Designing a helical minibinder for a peptidase inhibitor

A tryptophan, with its broad indole ring, sits in a loop of this target, a peptidase inhibitor or possibly one domain of it. Nearby lie several leucines and a glycine-rich loop. The structures here are computed, so every effect on binding is a prediction rather than a measurement.

Target sequence: MNVRKRIALTAAAAAVSGGLALAPAAGASAAPAPAGHGSVTVQRAPANCPRGYLCVYPKLNFKGTPKKVRSNNRNLQHYGGAFNWPLSAYNNGTQCSVTVYQKANYRGQHAKLNRGTGWKAIGGNLLTIYSNKWCVR

Starting binder: QDNTPEARAFKRRLKRIRGKIFEIDDLAGGSAAAQRELRRKKRAALAELRRWLAATPDPENRELVQYLIRKVESIQ

Folding the sequences together gives this model.
Amino acid sequence: MNVRKRIALTAAAAAVSGGLALAPAAGASAAPAPAGHGSVTVQRAPANCPRGYLCVYPKLNFKGTPKKVRSNNRNLQHYGGAFNWPLSAYNNGTQCSVTVYQKANYRGQHAKLNRGTGWKAIGGNLLTIYSNKWCVR
Amino acid sequence: QDNTPEARAFKRRLKRIRGKIFEIDDLAGGSAAAQRELRRKKRAALAELRRWLAATPDPENRELVQYLIRKVESIQ
């Protein structure tokens, strides 16, 4: 079968492959579908997430009234609300990533959320956010 | 809007499903016996969630039920 040799002729369509460099836009144009397991860079923080805060939402897609966190917290459980069932979150911090933990005292399942990014849908085994720590490498 | 009988029923079912998801999560990463129980509870929860999705016309509520399906599928 000599069909493989005609693949080399499509290299002459390198002008068409010029679009190949733009094809990786699939990673940029595709919704960061890793449903809460990865970060989604949004053009703008949600209006109700003030600068300097981690915002944790009781609904998907940064909807509802967030719980807002500015510092490191060893125990968020008693604040209730979205910490008991976080569905989305945004890091509007000014300097660092934030790591959120399912258990108090920085224990259990955790995930890092980069500055200026958010999770439209928190996935994986992260069912609660009971502690947070800024600037964890 | 959030006080209709339909909205209250949806919220009650959501609360019950949340409890089942926590039960499933408690079994994650456990012994062989816990893993067998995990698989059984996941199958039951997913069947219930899929029936619920089929019976849910509201788009926002459908998105939430779809999210819950993905959440349960992800627990191991």
């Amino acid at each position: 079968m000599n069909v493989r040799k005609r693949i080399a002729l499509t290299a002459a369509a390198a002008a068409v492959s010029g679009g190949l460099a733009l094809a990786p836009a699939a990673g940029a144009s595709a919704a960061p579908a890793p449903a809460g397991h990865g970060s989604v860079t949004v053009q703008r923080a949600p209006a109700n997430c003030p600068r300097g805060y981690l915002c944790v939402y009781p609904k998907l897609n940064f909807k509802g009234t967030p719980k807002k966190v500015r510092s490191n917290n060893r125990n968020l459980q008693h604040y209730g609300g979205a910490f008991n069932w976080p569905l989305s979150a945004y890091n509007n911090g000014t300097q660092c990533s934030v790591t959120v933990y399912q258990k108090a005292n920085y224990r259990g399942q955790h995930a890092k959320l980069n500055r200026g990014t958010g999770w439209k849908a928190i996935g994986g085994n992260l069912l609660t956010i009971y502690s947070n720590k800024w600037c964890v490498r | 809007q959030d006080n209709t009988p339909e909205a209250r029923a949806f919220k009650r079912r959501l609360k019950r499903i949340r409890g089942k998801i926590f039960e499933i999560d408690d079994l994650a990463g456990g012994s062989a016996a816990a893993q067998r129980e995990l698989r059984r509870k996941k199958r039951a929860a997913l069947a219930e969630l899929r029936r619920w999705l089929a019976a849910t016309p509201d788009p926002e509520n459908r998105e939430l039920v779809q999210y819950l399906i993905r959440k349960v599928e992800s627990i191991q």

The binder meets the target with helices 1 and 3. On helix 1, L14 and R18 rest against the target's W85, and R18 hydrogen-bonds to the backbone of N84. The binder's I21, F22 and D25 gather around target L127, with F22 also reaching T128. On helix 3, E63 meets target L60 and N61, Y67 lies among L60, L87, A121 and I122, L68 touches W85, and K71 engages the glycine-rich loop.

Each round alters the template, meaning the best design so far, and is judged against it. Substitutions, always in the binder, carry forward only when they improve on it.

Q: If the T4S/T56V/S74A variant were made, would it lose grip on the target?

A: No, its predicted grip stays about the same. Positions 4 and 56 lie in loops, with no lasting target contact before or after. S74 on helix 3 grazes target G124 and N125, and alanine still grazes N125, so little changes at the interface.

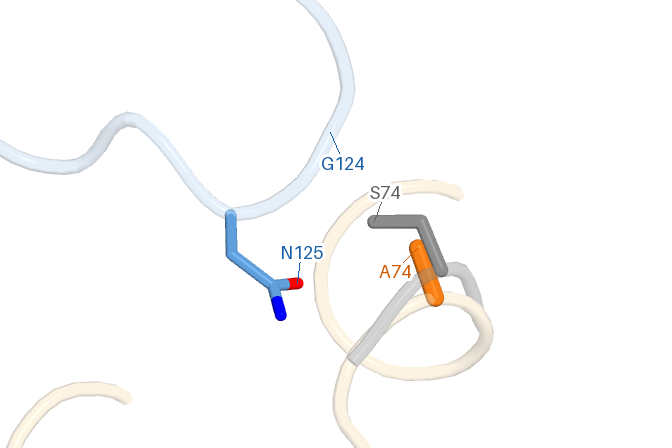
S74A near target G124 and N125, with the old side chain gray, the new one orange and target residues blue. In every panel, a dashed line is a polar contact in that particular model; only those that persist from model to model count as bonds in the text.

Q: Does the L14Y/E63P/L68M variant still hold onto the target as well as before?

A: No, it is predicted to hold far less well, and has no reliable pose. Both leucines lean on target W85 in the template, while E63 hydrogen-bonds to target N61. Proline cannot make that bond and tends to disrupt helices, though any of these substitutions could contribute.

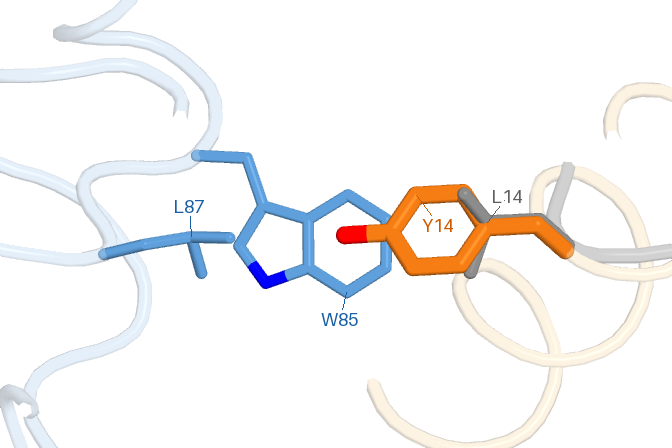
L14Y overlaid on the template's pose, with target W85 and L87.

Q: Does E63V reduce the binder's affinity for the target?

A: Yes, predicted affinity falls sharply, and the binder can no longer be placed with confidence. Glutamate both lies against target L60 and bonds to N61. Short, branched valine has no polar tip and suits helices less well, which may explain the loss.

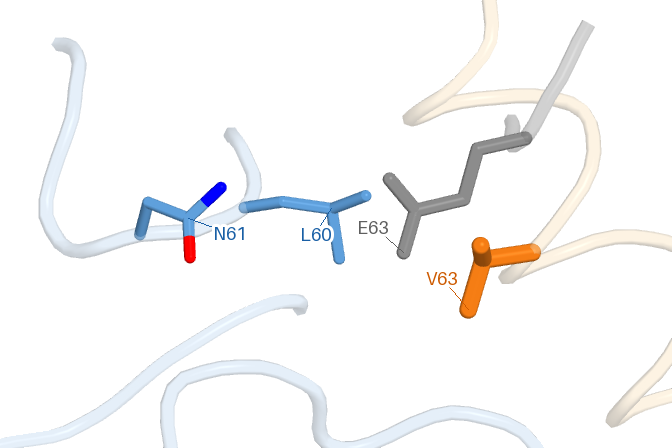
E63V with target L60 and N61.

Q: Does R18K/E63Y/Y67F improve binding to the target?

A: No, it makes predicted binding much worse, leaving the pose uncertain. Lysine lacks the flat guanidinium of R18, the residue touching target N84 and W85. Tyrosine puts a bulky ring where E63 meets N61, and phenylalanine lacks the hydroxyl with which Y67 can bond to the target's I122 backbone. These effects cannot be separated.

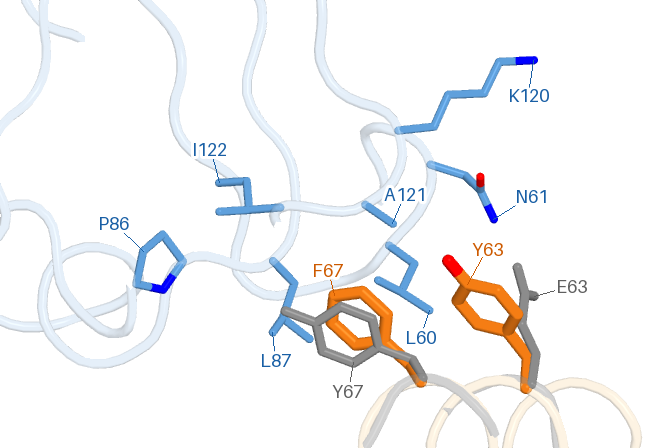
Y67F and E63Y overlaid on the template's pose, with target L60, N61, L87, A121 and I122.

Q: Would the L14I/L64Y/Y67L variant lose grip on the target?

A: Yes, its modelled grip loosens greatly, and no dependable pose emerges. Leucine at 67 gives up both ring and hydroxyl. Tyrosine may crowd position 64, where leucine only brushes target L60 and L87, and isoleucine changes the shape facing W85. No single cause is isolated.

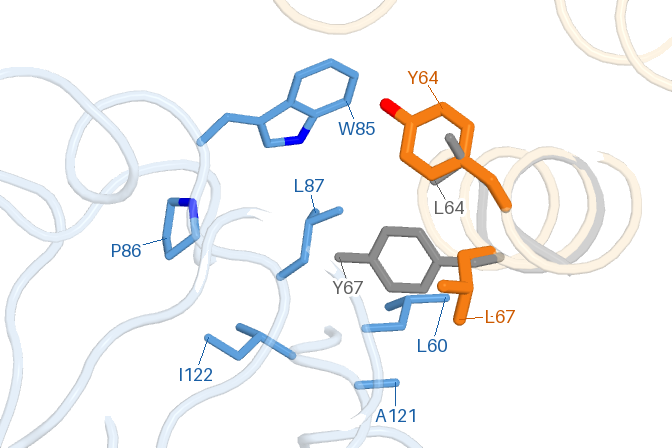
Y67L and L64Y overlaid on the template's pose, with target L60, W85, L87 and I122.

Q: Does the L14N/R18L/K71I variant hold on as well as before?

A: No, it is expected to hold far less well, with no convincing placement. In the template, K71 hydrogen-bonds to the backbone of target I122, G123 and G124, which an isoleucine side chain cannot do. The other substitutions alter the neighbors of W85 and remove the side chain that bonds to N84, so the blame may be shared.

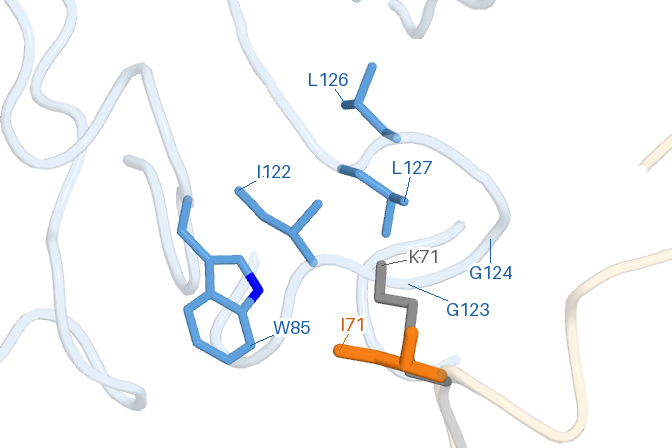
K71I overlaid on the template's pose, with target I122, G123, G124 and L127.

Q: Does D25S reduce the binder's affinity for the target?

A: No, it raises the predicted affinity. Aspartate on helix 1 simply rests on target L127, whereas serine keeps that contact and adds a hydrogen bond to N125. The pose shifts, and binder K71 loses touch with L127. A small, neutral hydroxyl probably suits this spot beside a leucine better than a charge does. D25S enters the template.

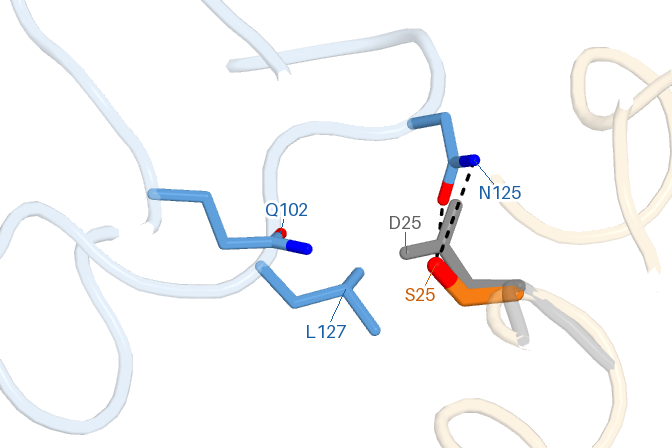
D25S with target Q102, N125 and L127, the old binder overlaid on the new pose.

Q: Does D2S improve binding to the target?

A: No, it is predicted to be roughly neutral. Position 2 lies in the loop at the binder's N-terminus, where neither aspartate nor serine keeps contact with the target. The template is unchanged.

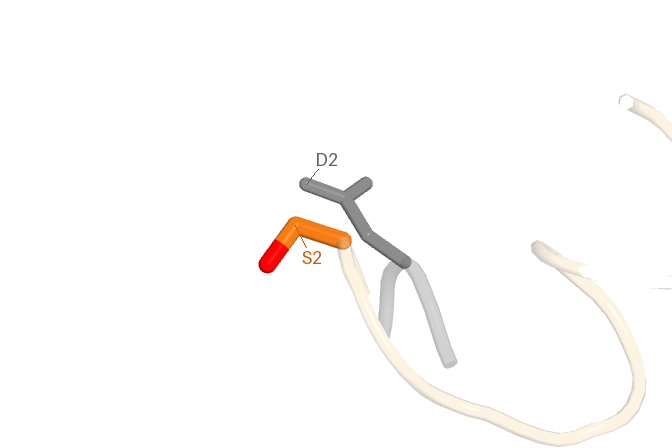
D2S, with no target residue close enough to draw.

Q: If the A7S variant were made, would its grip loosen?

A: No, its computed grip stays much the same. Although position 7 belongs to helix 1, it makes no stable contact with the target, and the added hydroxyl finds no partner there.

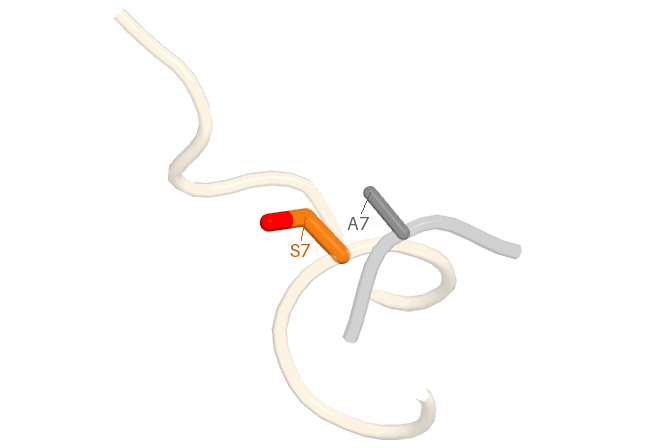
A7S, with no target residue within drawing range.

Q: Does the A45L/N61R/Q66R variant still hold onto the target as well?

A: No, it is predicted to hold less well. Binder position 45 on helix 2 and positions 61 and 66 on helix 3 have no persistent target contact in either design, yet the pose moves. The contacts do not explain the loss, though added positive charge or altered packing within the binder might.

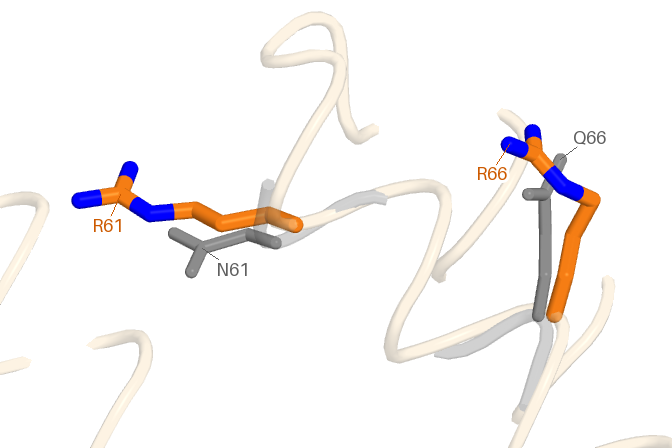
Q66R and N61R, with no target residue near enough to show.

Q: Does Y67A reduce the binder's affinity for the target?

A: Yes, it greatly reduces the predicted affinity. Tyrosine spans target L60, L87, A121 and I122 and bonds to the I122 backbone, while alanine reaches only L87. As the pose shifts, binder S25 loses N125 and L127, and E63 leaves L60. New contacts, from binder K71 to the P86 backbone and from binder I75 to G124, do not compensate. The tyrosine appears to position the whole interface.

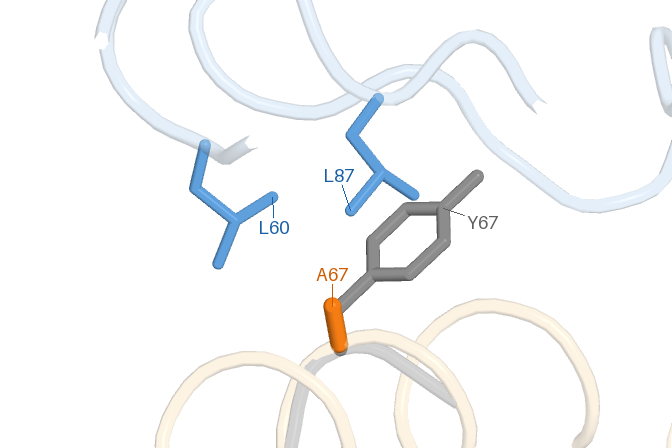
Y67A with target L60 and L87, the old binder overlaid on the new pose.

Q: Does D2S/L14E/S74A improve binding to the target?

A: Yes, predicted binding improves. Position 2 remains out of contact. Where L14 presses on target W85, glutamate only skims W85 and L87. Alanine at 74 gives up a hydrogen bond that serine makes to the G124 backbone in the current template. The pose shifts, binder F22 gains W85 and K71 regains L127, while S25 slips off L127. This reseating may explain the gain, but no substitution can be credited alone. All three join the template.

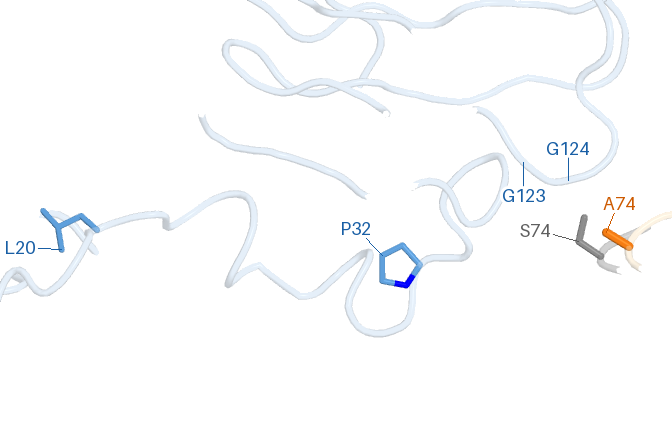
S74A with target residues including G123 and G124.

Q: Would the F22M/L64F/K71E variant lose grip on the target?

A: Yes, its predicted grip is far looser, and its pose is unresolved. The template's K71 now bonds to the backbone of target I122, G123, G124 and L126. Backbone carbonyls welcome lysine's ammonium group but would likely repel glutamate. Methionine also removes the ring bridging target W85, L127 and T128, and phenylalanine adds bulk at 64, so the cause is uncertain.

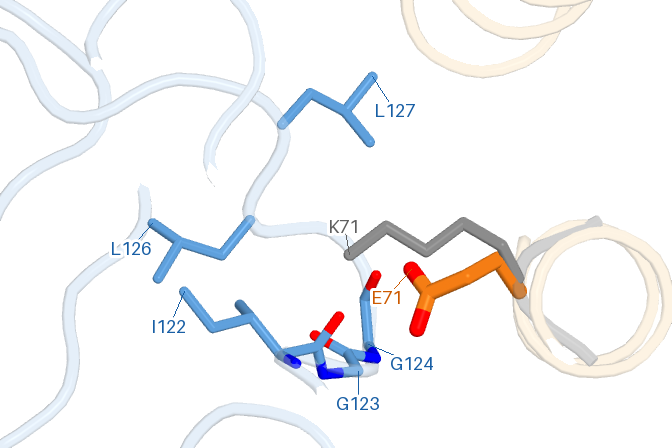
K71E overlaid on the template's pose, with target I122, G123, G124 and L126.

Q: Does the E14Q/F22S/K71L variant hold on as well as before?

A: No, its modelled hold is much weaker. Glutamine at 14 settles against target W85, but serine at 22 scarcely reaches L127 and loses W85 and T128. Leucine at 71 lies on G123 and G124 without lysine's hydrogen bonds. In the shifted pose, binder I21 leaves L127 and S25 loses its bond to N125. The losses at 22 and 71 plausibly outweigh the new contact.

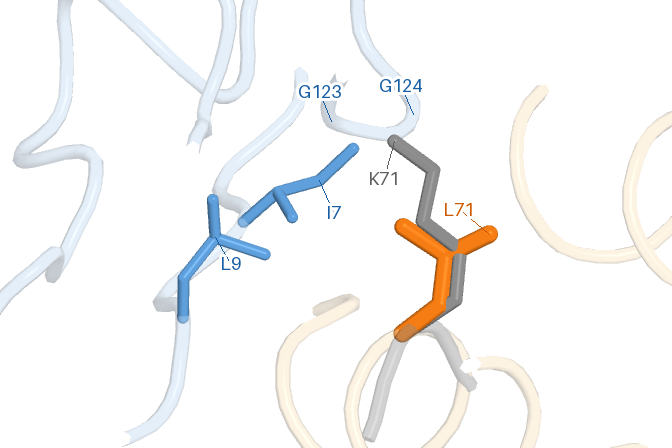
K71L with target residues including G123 and G124, the old binder overlaid on the new pose.

Q: Does E63F reduce the binder's affinity for the target?

A: Yes, it reduces the predicted affinity. Phenylalanine preserves the contact with target L60 but cannot hydrogen-bond to N61. Together with the steeper loss for valine on an earlier template, this suggests that nonpolar packing supplies only part of what glutamate offers.

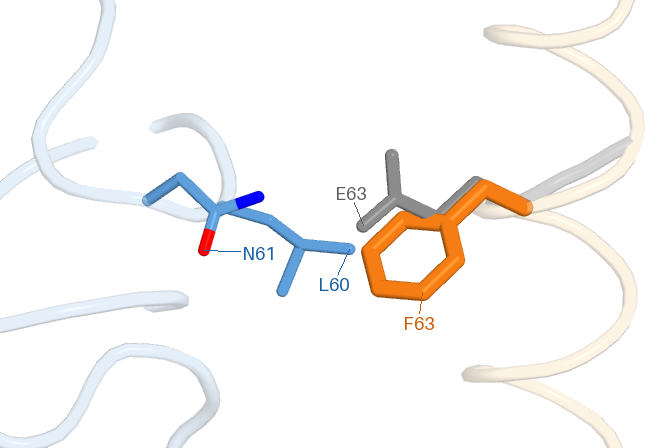
E63F with target L60 and N61, the old binder overlaid on the new pose.

Q: Does K71N improve binding to the target?

A: No, it makes predicted binding far worse, with no trustworthy pose. Asparagine can donate hydrogen bonds, but it is shorter than lysine and uncharged. Polarity alone thus seems insufficient: reaching the target's loop backbone and lying along L127 probably takes lysine's length and charged tip.

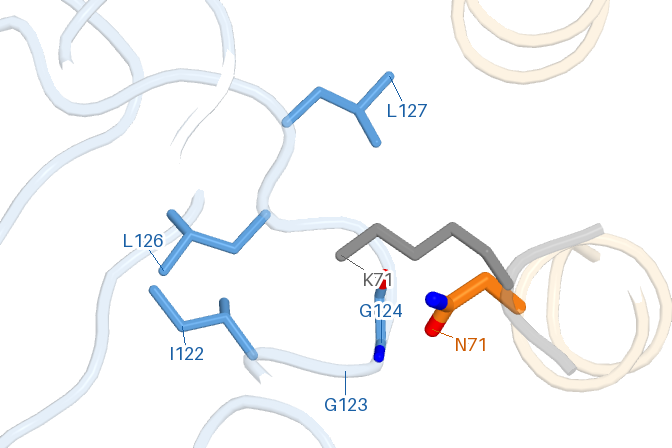
K71N overlaid on the template's pose, with target I122, G123, G124, L126 and L127.

Q: If the F22W/E63R/K71A variant were made, would it lose grip on the target?

A: Yes, its grip is expected to loosen greatly, and its placement is unreliable. Tryptophan enlarges the ring beside target W85 and L127, arginine reverses the charge facing N61, and alanine removes the side chain that bonds to the glycine-rich loop. The last could suffice, given K71N, but the others are not tested alone.

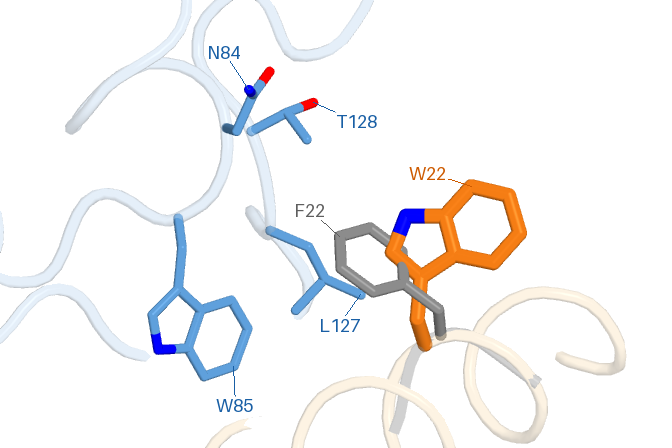
F22W overlaid on the template's pose, with target N84, W85, L127 and T128.

The best design overall carries D2S/L14E/D25S/S74A. It is predicted to bind far better than the starting binder, and its interface is modelled with confidence.

Final binder: QSNTPEARAFKRREKRIRGKIFEISDLAGGSAAAQRELRRKKRAALAELRRWLAATPDPENRELVQYLIRKVEAIQ

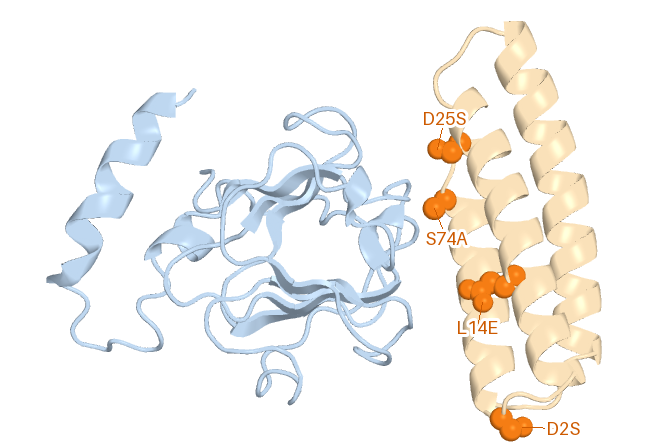
The final complex, with the target pale blue, the binder pale orange and side chains that differ from the start as orange spheres.

For this target, the predictions favor three anchors on helix 3, each supported by single substitutions. Y67 offers an aromatic ring to target L60, L87, A121 and I122, along with a hydrogen bond to the I122 backbone. K71 extends a long, positive side chain to the backbone of target I122, G123, G124 and L126. E63 combines packing on target L60 with a hydrogen bond to N61.

On helix 1, they favor a small, neutral serine at 25 that bonds to target N125. The best design also surrounds target W85 with R18, F22 and L68, covers L127 with I21 and F22, and rests I75 on N125, although these binder residues are never changed singly. Position 14 need not be hydrophobic, and positions 2 and 7 tolerate serine.

The changes to avoid are shrinking Y67, shortening or neutralizing K71, and making E63 nonpolar. Even substitutions away from the interface deserve care, since they can shift the pose and weaken predicted binding.